# A Case Study in Recognition: A Minibinder for a Bacterial Sigma Factor Domain

The target is a bacterial RNA polymerase sigma factor 70 region 4 type 2 domain-containing protein.

Target sequence: MHSNNRDRFLLEAVLAGDEEAFGRLYDKYVVKIYRFVSFRVGSKESAEDLTAEIFLKTWQYVKQGSRQIENVKALIYRIAANAIIDHYRQSGNEYLALSEDCWNQIVDQTSLSDEAQKKDDLRQVYQAIKFLSPADRELVLMRYSNDLSVKEIAEILGKNPGAIRTALHRALKTLKAIIKNQVKT

Starting binder sequence: MEKILKLIEKALKEPDPETIEEVNDALDDYVEENGLDEDDMEGPKEIQKVAGQKFGESKSLRLAKVLLLDN

The two are predicted to dock like this:
């Protein structure tokens, strides 16, 4: 399950002591990880702190060298998911919320032309996603907001890809029903 | 490549989360099987460009389009 020859090469360089190679992995993933975190925590400060912690933990995990790493992307996202869980455990706050600040992340990624229609479409879908169970919501976000493959999601969650496909199908069916009901009203 | 284009045609005829998922899976599988970064492939880039033009530039926009078009 090696999905990226460039990431594999960079990982091997890090193991050989090349700290610049880890900097290149950081540059490649930091924005993606920040987006993942910021959709799941309530403040910009917390998202920045967790993002830094995630890359420190990734560095430490890679340097231990105790296991062959087959997919660096999935590893970084798994560390990110665990860091978010620990964040909420320590703070005692709400488990998972799409904050209003997450909306600004979506806007920053789109081009300036036709932005109003695209913003409205995405807003409608994200409003419907709020009504999914936490587990279904996470699958849909991982798949469609974070652009993860089914295999990557399966590795992050410790499940087989078939189980993820089945759960995602059900989550999307539920999402479709929610949106269809809202449009009718 | 030909498989992916056929799946795009199917999704155009039946816009639905399931048909979009078939396109997404096929694109993801192609990238993985060739060990490639999403930024450096001509063939899949052209197919992803067609998918972007027909459904939207990102997975989230593609999902929004098929969900909001109805059925």

Structures and outcomes alike are computed, not measured: each change in binding reflects how a structure prediction model scored the interface of that variant.

## The middle of helix 4 and the acidic loop

Step 1 made Leu63Phe in the binder's helix 4. With this mutation in place, recognition of the target was predicted to deteriorate. Leu63 had rested against the target's Tyr144 and Leu172. Phe63 touched both and reached Val125 and Leu175 as well, yet the neighbouring Ser60 lost its backbone-to-backbone hydrogen bond with Tyr144, and Lys59 lost its packing on Arg143. The bulkier ring may have cost more around it than it gained. The starting design remained the incumbent.

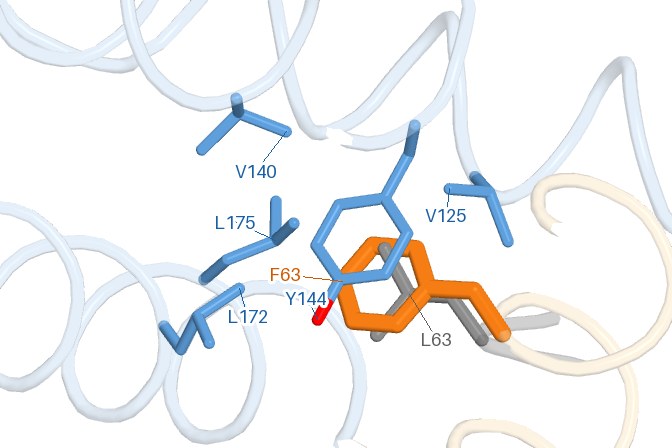
Leu63Phe beside target residues Val125, Tyr144, Leu172 and Leu175, with the old side chain in gray, the new one in orange and the target's residues in blue. Here and below, any dashes link polar atoms that lie close in one sampled model; the description keeps to bonds found in a majority of the models.

Step 2 made Glu38Asp, in the loop after helix 2. A note on this mutation: it was predicted to leave affinity for the target as it was. Glu38 had formed a salt bridge with the target's Lys32; Asp38 formed one with Lys73 instead. Both side chains are acidic, which probably explains why the exchange of one lysine for another mattered so little. The incumbent was kept.

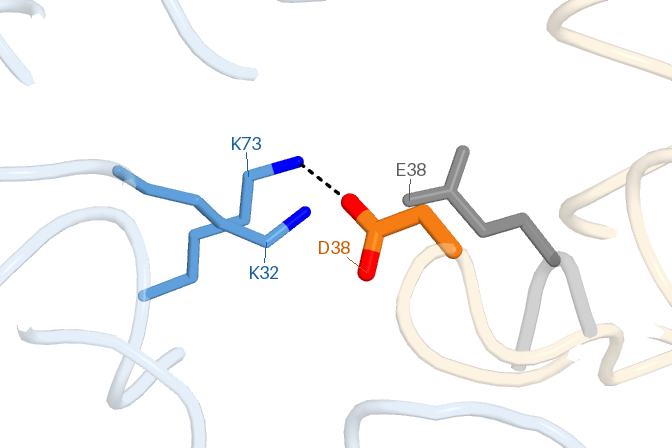
Glu38Asp with the target's Lys32 and Lys73.

## Position 60 and its surroundings

Step 3 combined Glu32Tyr in helix 2 with Ser60Ile and Leu67Trp in helix 4. Introduced together into this binder, the three were predicted to impair binding to the target. Tyr32 touched the target's Met1 and His2 but gave up the salt bridge Glu32 had made with Lys151. Ile60 packed on Leu122, Tyr126 and Tyr144, where Ser60 had offered only its backbone hydrogen bond to Tyr144, and that bond survived. Trp67 kept Leu175 and Ile179, gained Leu172 and lost Lys176. The lost charge pairing may have contributed, but this step could not separate the three. The incumbent stood.

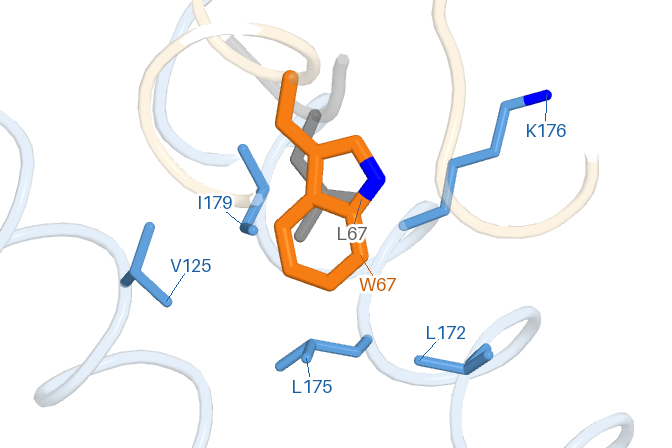
Leu67Trp among target residues Leu172, Leu175, Lys176 and Ile179.

Step 4 made Ser60Ile alone. Where it was made, the binder's predicted affinity climbed. Ile60 again packed on the target's Leu122, Tyr126 and Tyr144 while keeping the backbone hydrogen bond, and nearby Ala64 now touched Val125. A greasy side chain plausibly suits this largely nonpolar patch better than a small polar one. The result also implied that the trouble in the previous step lay with Glu32Tyr, Leu67Trp or the combination. Ser60Ile was carried forward in the new incumbent.

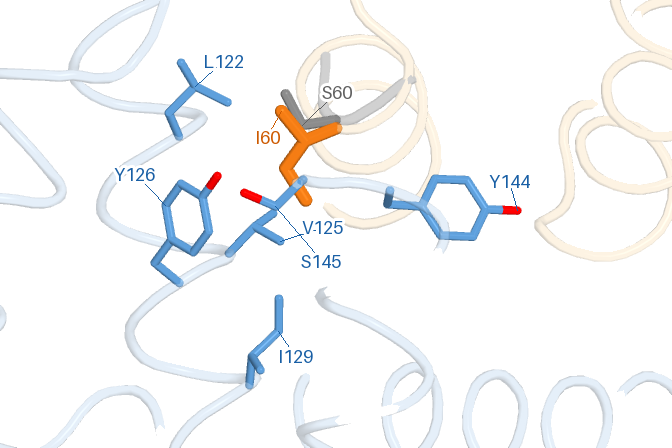
Ser60Ile facing target residues Leu122, Val125, Tyr126 and Tyr144.

## Helix 2 opposite Arg143 and Tyr144

Step 5 combined Glu21Asp and Asn24Ala in helix 2 with Asp37Glu in the following loop. For this variant, binding was expected to be far weaker than the incumbent's. Before the change, Glu21 paired with the target's Arg143 and hydrogen-bonded to Tyr144, Asn24 also hydrogen-bonded to Tyr144, and Asp37 formed a salt bridge with Lys28 and packed on Asn4 and Arg6. The model could not place the variant reliably, so there were no new contacts to compare and no way to divide the loss among the three. The incumbent was retained.

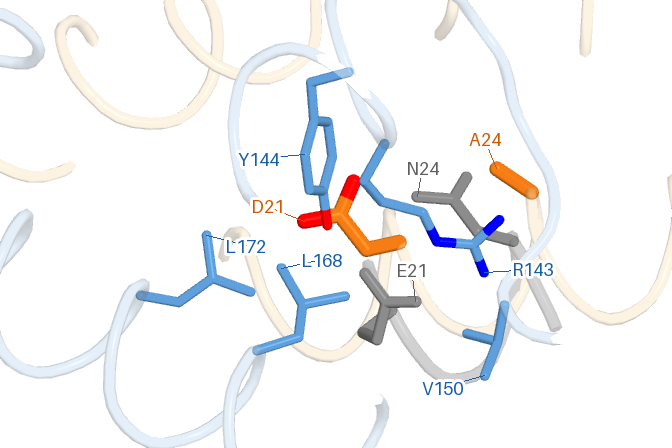
Glu21Asp and Asn24Ala, laid onto the earlier design's pose, near the target's Arg143, Tyr144 and Leu172.

Step 6 combined Asn24Leu in helix 2, Pro44Lys in helix 3 and Lys59Arg at the start of helix 4. With all three made, recognition of the target was predicted to improve. Leu24 exchanged Asn24's hydrogen bond to Tyr144 for packing on Tyr144 and Arg143. Position 44 had no steady target contact before or after. Lys59 had packed on Tyr144; Arg59 did so too, and added a salt bridge with Asp147 and side-chain hydrogen bonds to the backbone of Arg143 and Leu148. These new contacts may account for the gain, though the step did not show which mutation mattered most. All three were carried forward.

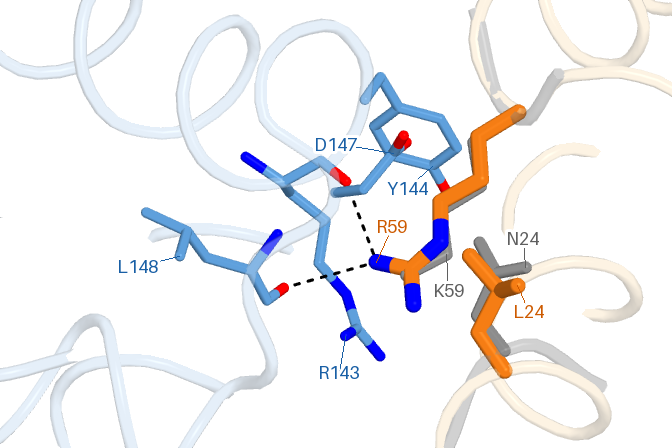
Asn24Leu and Lys59Arg around target residues Arg143, Tyr144, Asp147 and Leu148.

Step 7 made Glu21Tyr in helix 2. A note on this mutation: it was predicted to weaken affinity for the target. Glu21 had paired with the target's Arg143, hydrogen-bonded to Tyr144 and packed on Tyr144 and Leu172. Tyr21 kept only the packing on Leu172. The likely reason is charge: a tyrosine side chain is ordinarily neutral and cannot replace a salt bridge to arginine. The incumbent did not change.

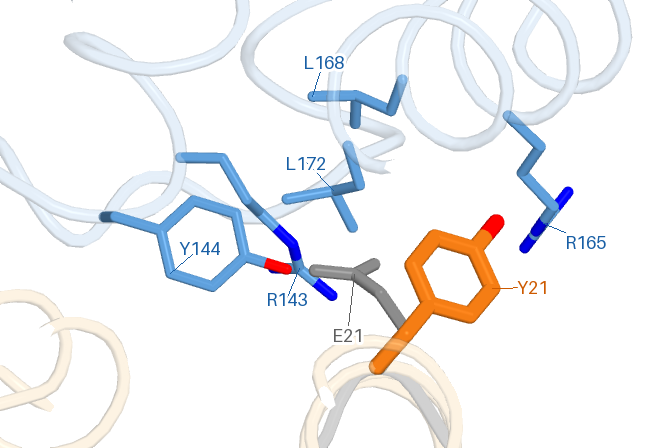
Glu21Tyr with the target's Arg143, Tyr144 and Leu172.

Step 8 combined Glu21Arg and Asp29Ser in helix 2 with Glu38Asn in the loop. Introduced together, they were predicted to impair binding severely. Glu21 had the contacts just described, Asp29 had made only slight contact with the target's Lys151, and Glu38 had paired with Lys73. No reliable placement emerged for the variant. All three mutations removed negative charge opposite basic residues, a plausible cause, but their shares remained unknown. The incumbent stayed in place.

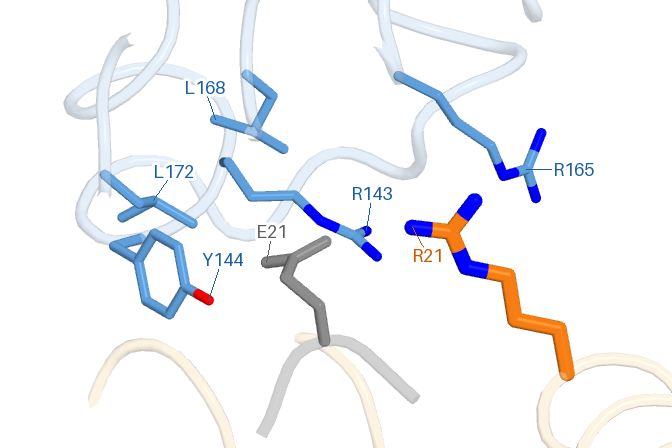
Glu21Arg, laid onto the earlier design's pose, near the target's Arg143, Tyr144, Arg165 and Leu172.

## Helix 4 alongside helix 2

Step 9 combined Gly35Arg in the loop with Arg59Ile and Ile60Val in helix 4. Where these were made, the binder's predicted affinity slipped a long way. Gly35 had shared a backbone-to-backbone hydrogen bond with the target's Asn5, and Arg35 held no steady contact. Ile59 lost everything Arg59 had made with Arg143, Tyr144, Asp147 and Leu148. Val60 kept only a faint touch on Leu122 and Tyr144. The drop fits this broad loss of contacts, which cannot be assigned to one mutation. The incumbent was unchanged.

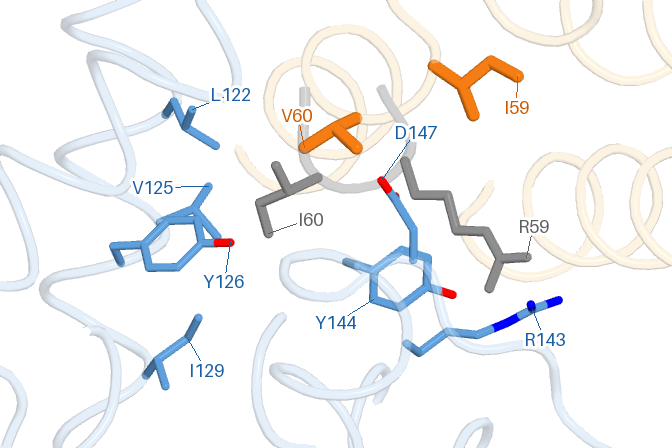
Arg59Ile and Ile60Val near target residues Leu122, Tyr126, Arg143, Tyr144 and Asp147.

Step 10 combined Glu21Tyr and Asp25Leu in helix 2 with Ile60Tyr in helix 4. For this variant, binding was expected to be far weaker than the incumbent's. Asp25 had formed salt bridges with the target's Arg143 and Arg165, and Ile60 had packed on Leu122, Val125, Tyr126 and Tyr144. The model gave no trustworthy placement. Glu21Tyr had already been predicted to weaken binding on its own, so it probably contributed; the other two remained untested alone. The incumbent was kept.

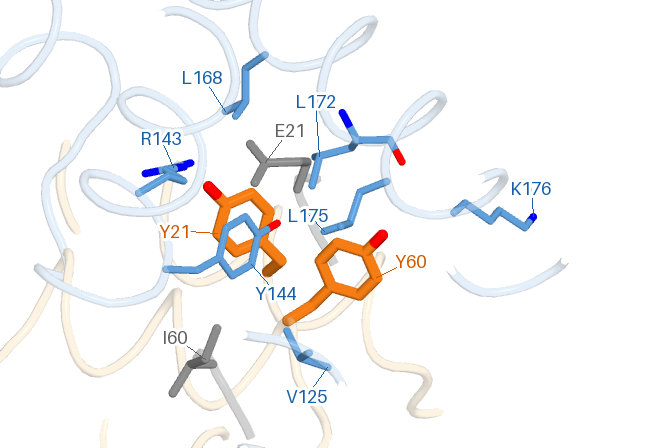
Glu21Tyr and Ile60Tyr, laid onto the earlier design's pose, near the target's Val125, Arg143, Tyr144 and Leu172.

Step 11 combined Glu32Asp in helix 2 with Arg59Thr and Leu67Lys in helix 4. With these made, recognition of the target was predicted to deteriorate greatly. Asp32 kept the salt bridge with the target's Lys151, but Thr59 held no steady contact, and Lys67 lost Leu67's packing on Leu175, Lys176 and Ile179. The whole binder also shifted on the target. Putting a charged side chain in a greasy contact may have hurt, but the mutations cannot be separated. The incumbent remained.

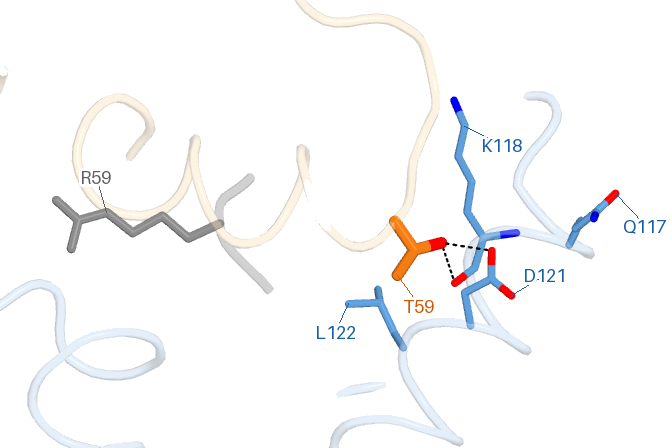
Arg59Thr, with the old binder laid onto the new pose, near the target's Lys118, Asp121 and Leu122.

## Position 28 and the outlying positions

Step 12 made Asp28Ile in helix 2. A note on this mutation: it was predicted to weaken affinity for the target severely. Asp28 had formed a salt bridge with the target's Arg143 and packed on Ser149; Ile28 held no steady contact. Salt bridges from Asp16 to Lys176 and from Glu32 to Lys151 also disappeared. Isoleucine has no charge to offer an arginine, which probably began the loss. The mutation was not carried forward.

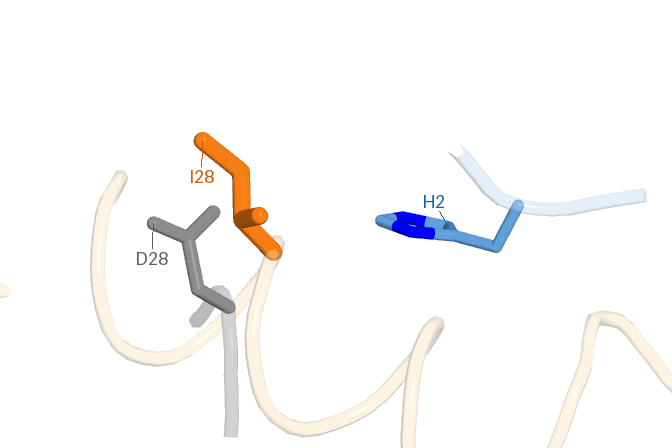
Asp28Ile, with the old binder laid onto the new pose, near the target's His2.

Step 13 made Lys54Glu in the loop before helix 4. Introduced into this binder, it was predicted to improve binding to the target. Neither Lys54 nor Glu54 had a steady target contact. Elsewhere, Glu38 regained its salt bridge with the target's Lys32, but the contacts do not really explain the gain. Lys54Glu was carried forward in the new incumbent.

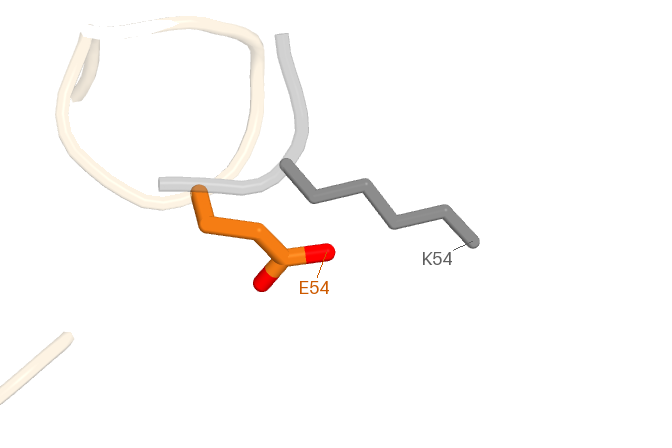
Lys54Glu, at a position with no target residue close enough to be drawn.

Step 14 made Leu5Lys in helix 1. Where it was made, the binder's predicted affinity was preserved. Position 5 had no steady target contact with either side chain, which fits the absence of any effect. The incumbent was left as it was.

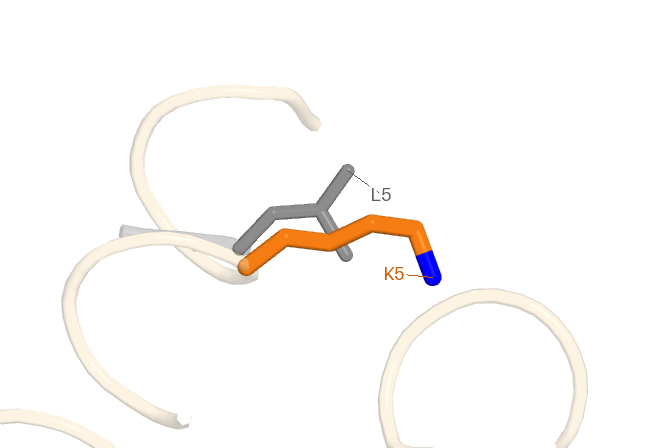
Leu5Lys, at a position with no target residue close enough to be drawn.

## The start of helix 4

Step 15 made Arg59Glu. For this variant, binding was expected to be weaker than the incumbent's. Glu59 still packed on the target's Tyr144 and Asp147, but the salt bridge with Asp147 and the hydrogen bonds to the backbone of Arg143 and Leu148 were gone. Repulsion between two acidic side chains, Glu59 and Asp147, is the likely reason. The incumbent held.

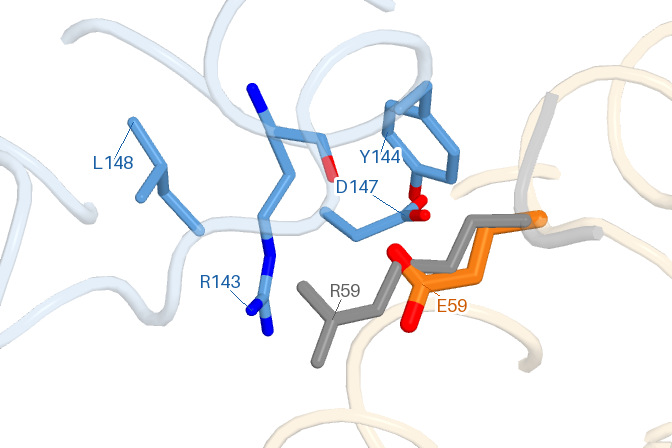
Arg59Glu with the target's Arg143, Tyr144, Asp147 and Leu148.

## The complete interface

The overall best was therefore the design from step 13, which carried Asn24Leu, Pro44Lys, Lys54Glu, Lys59Arg and Ser60Ile. Its predicted binding was far stronger than the starting design's.

Final binder sequence: MEKILKLIEKALKEPDPETIEEVLDALDDYVEENGLDEDDMEGKKEIQKVAGQEFGESRILRLAKVLLLDN

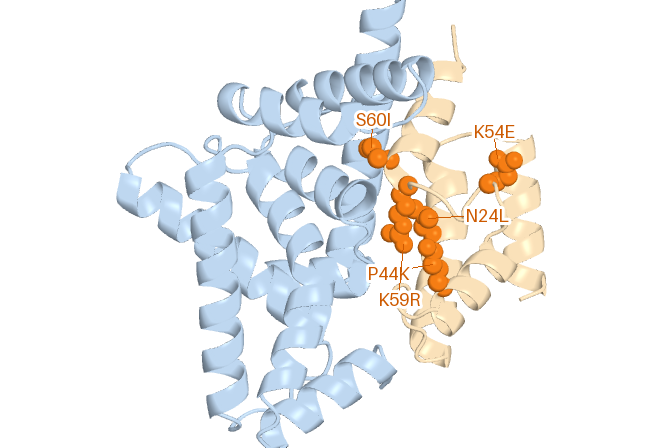
The whole final complex, with the target in pale blue, the binder in pale orange and the side chains that differ from the start as orange spheres.

## What this target wants from a binder

The predictions favor an acidic helix 2 against the target's basic residues. Glu21 and Asp28, both facing Arg143, have the clearest support, since Glu21Tyr and Asp28Ile each weakened predicted binding alone. Asp25 and Glu32 make similar salt bridges, but were changed only in groups. Position 38 seems to need an acid of either length near Lys32 and Lys73; its neutral replacement was tried only in a group.

Helix 4 needs greasy side chains of fitting size. Isoleucine at 60 was favored over serine, and leucine at 63 over phenylalanine. Leu67 is probably best left alone, although tryptophan and lysine there were tested only in company. Position 59 favors arginine over glutamate beside Asp147. Leucine at 24 arrived within a successful group, so its own value is unproven.

Away from the contacts, position 5 tolerated change, while glutamate at 54 helped for reasons the contacts leave open. Above all, the predictions advise against removing acids that face Arg143, placing an acid beside Asp147, or adding bulk at 63 merely to gain contacts.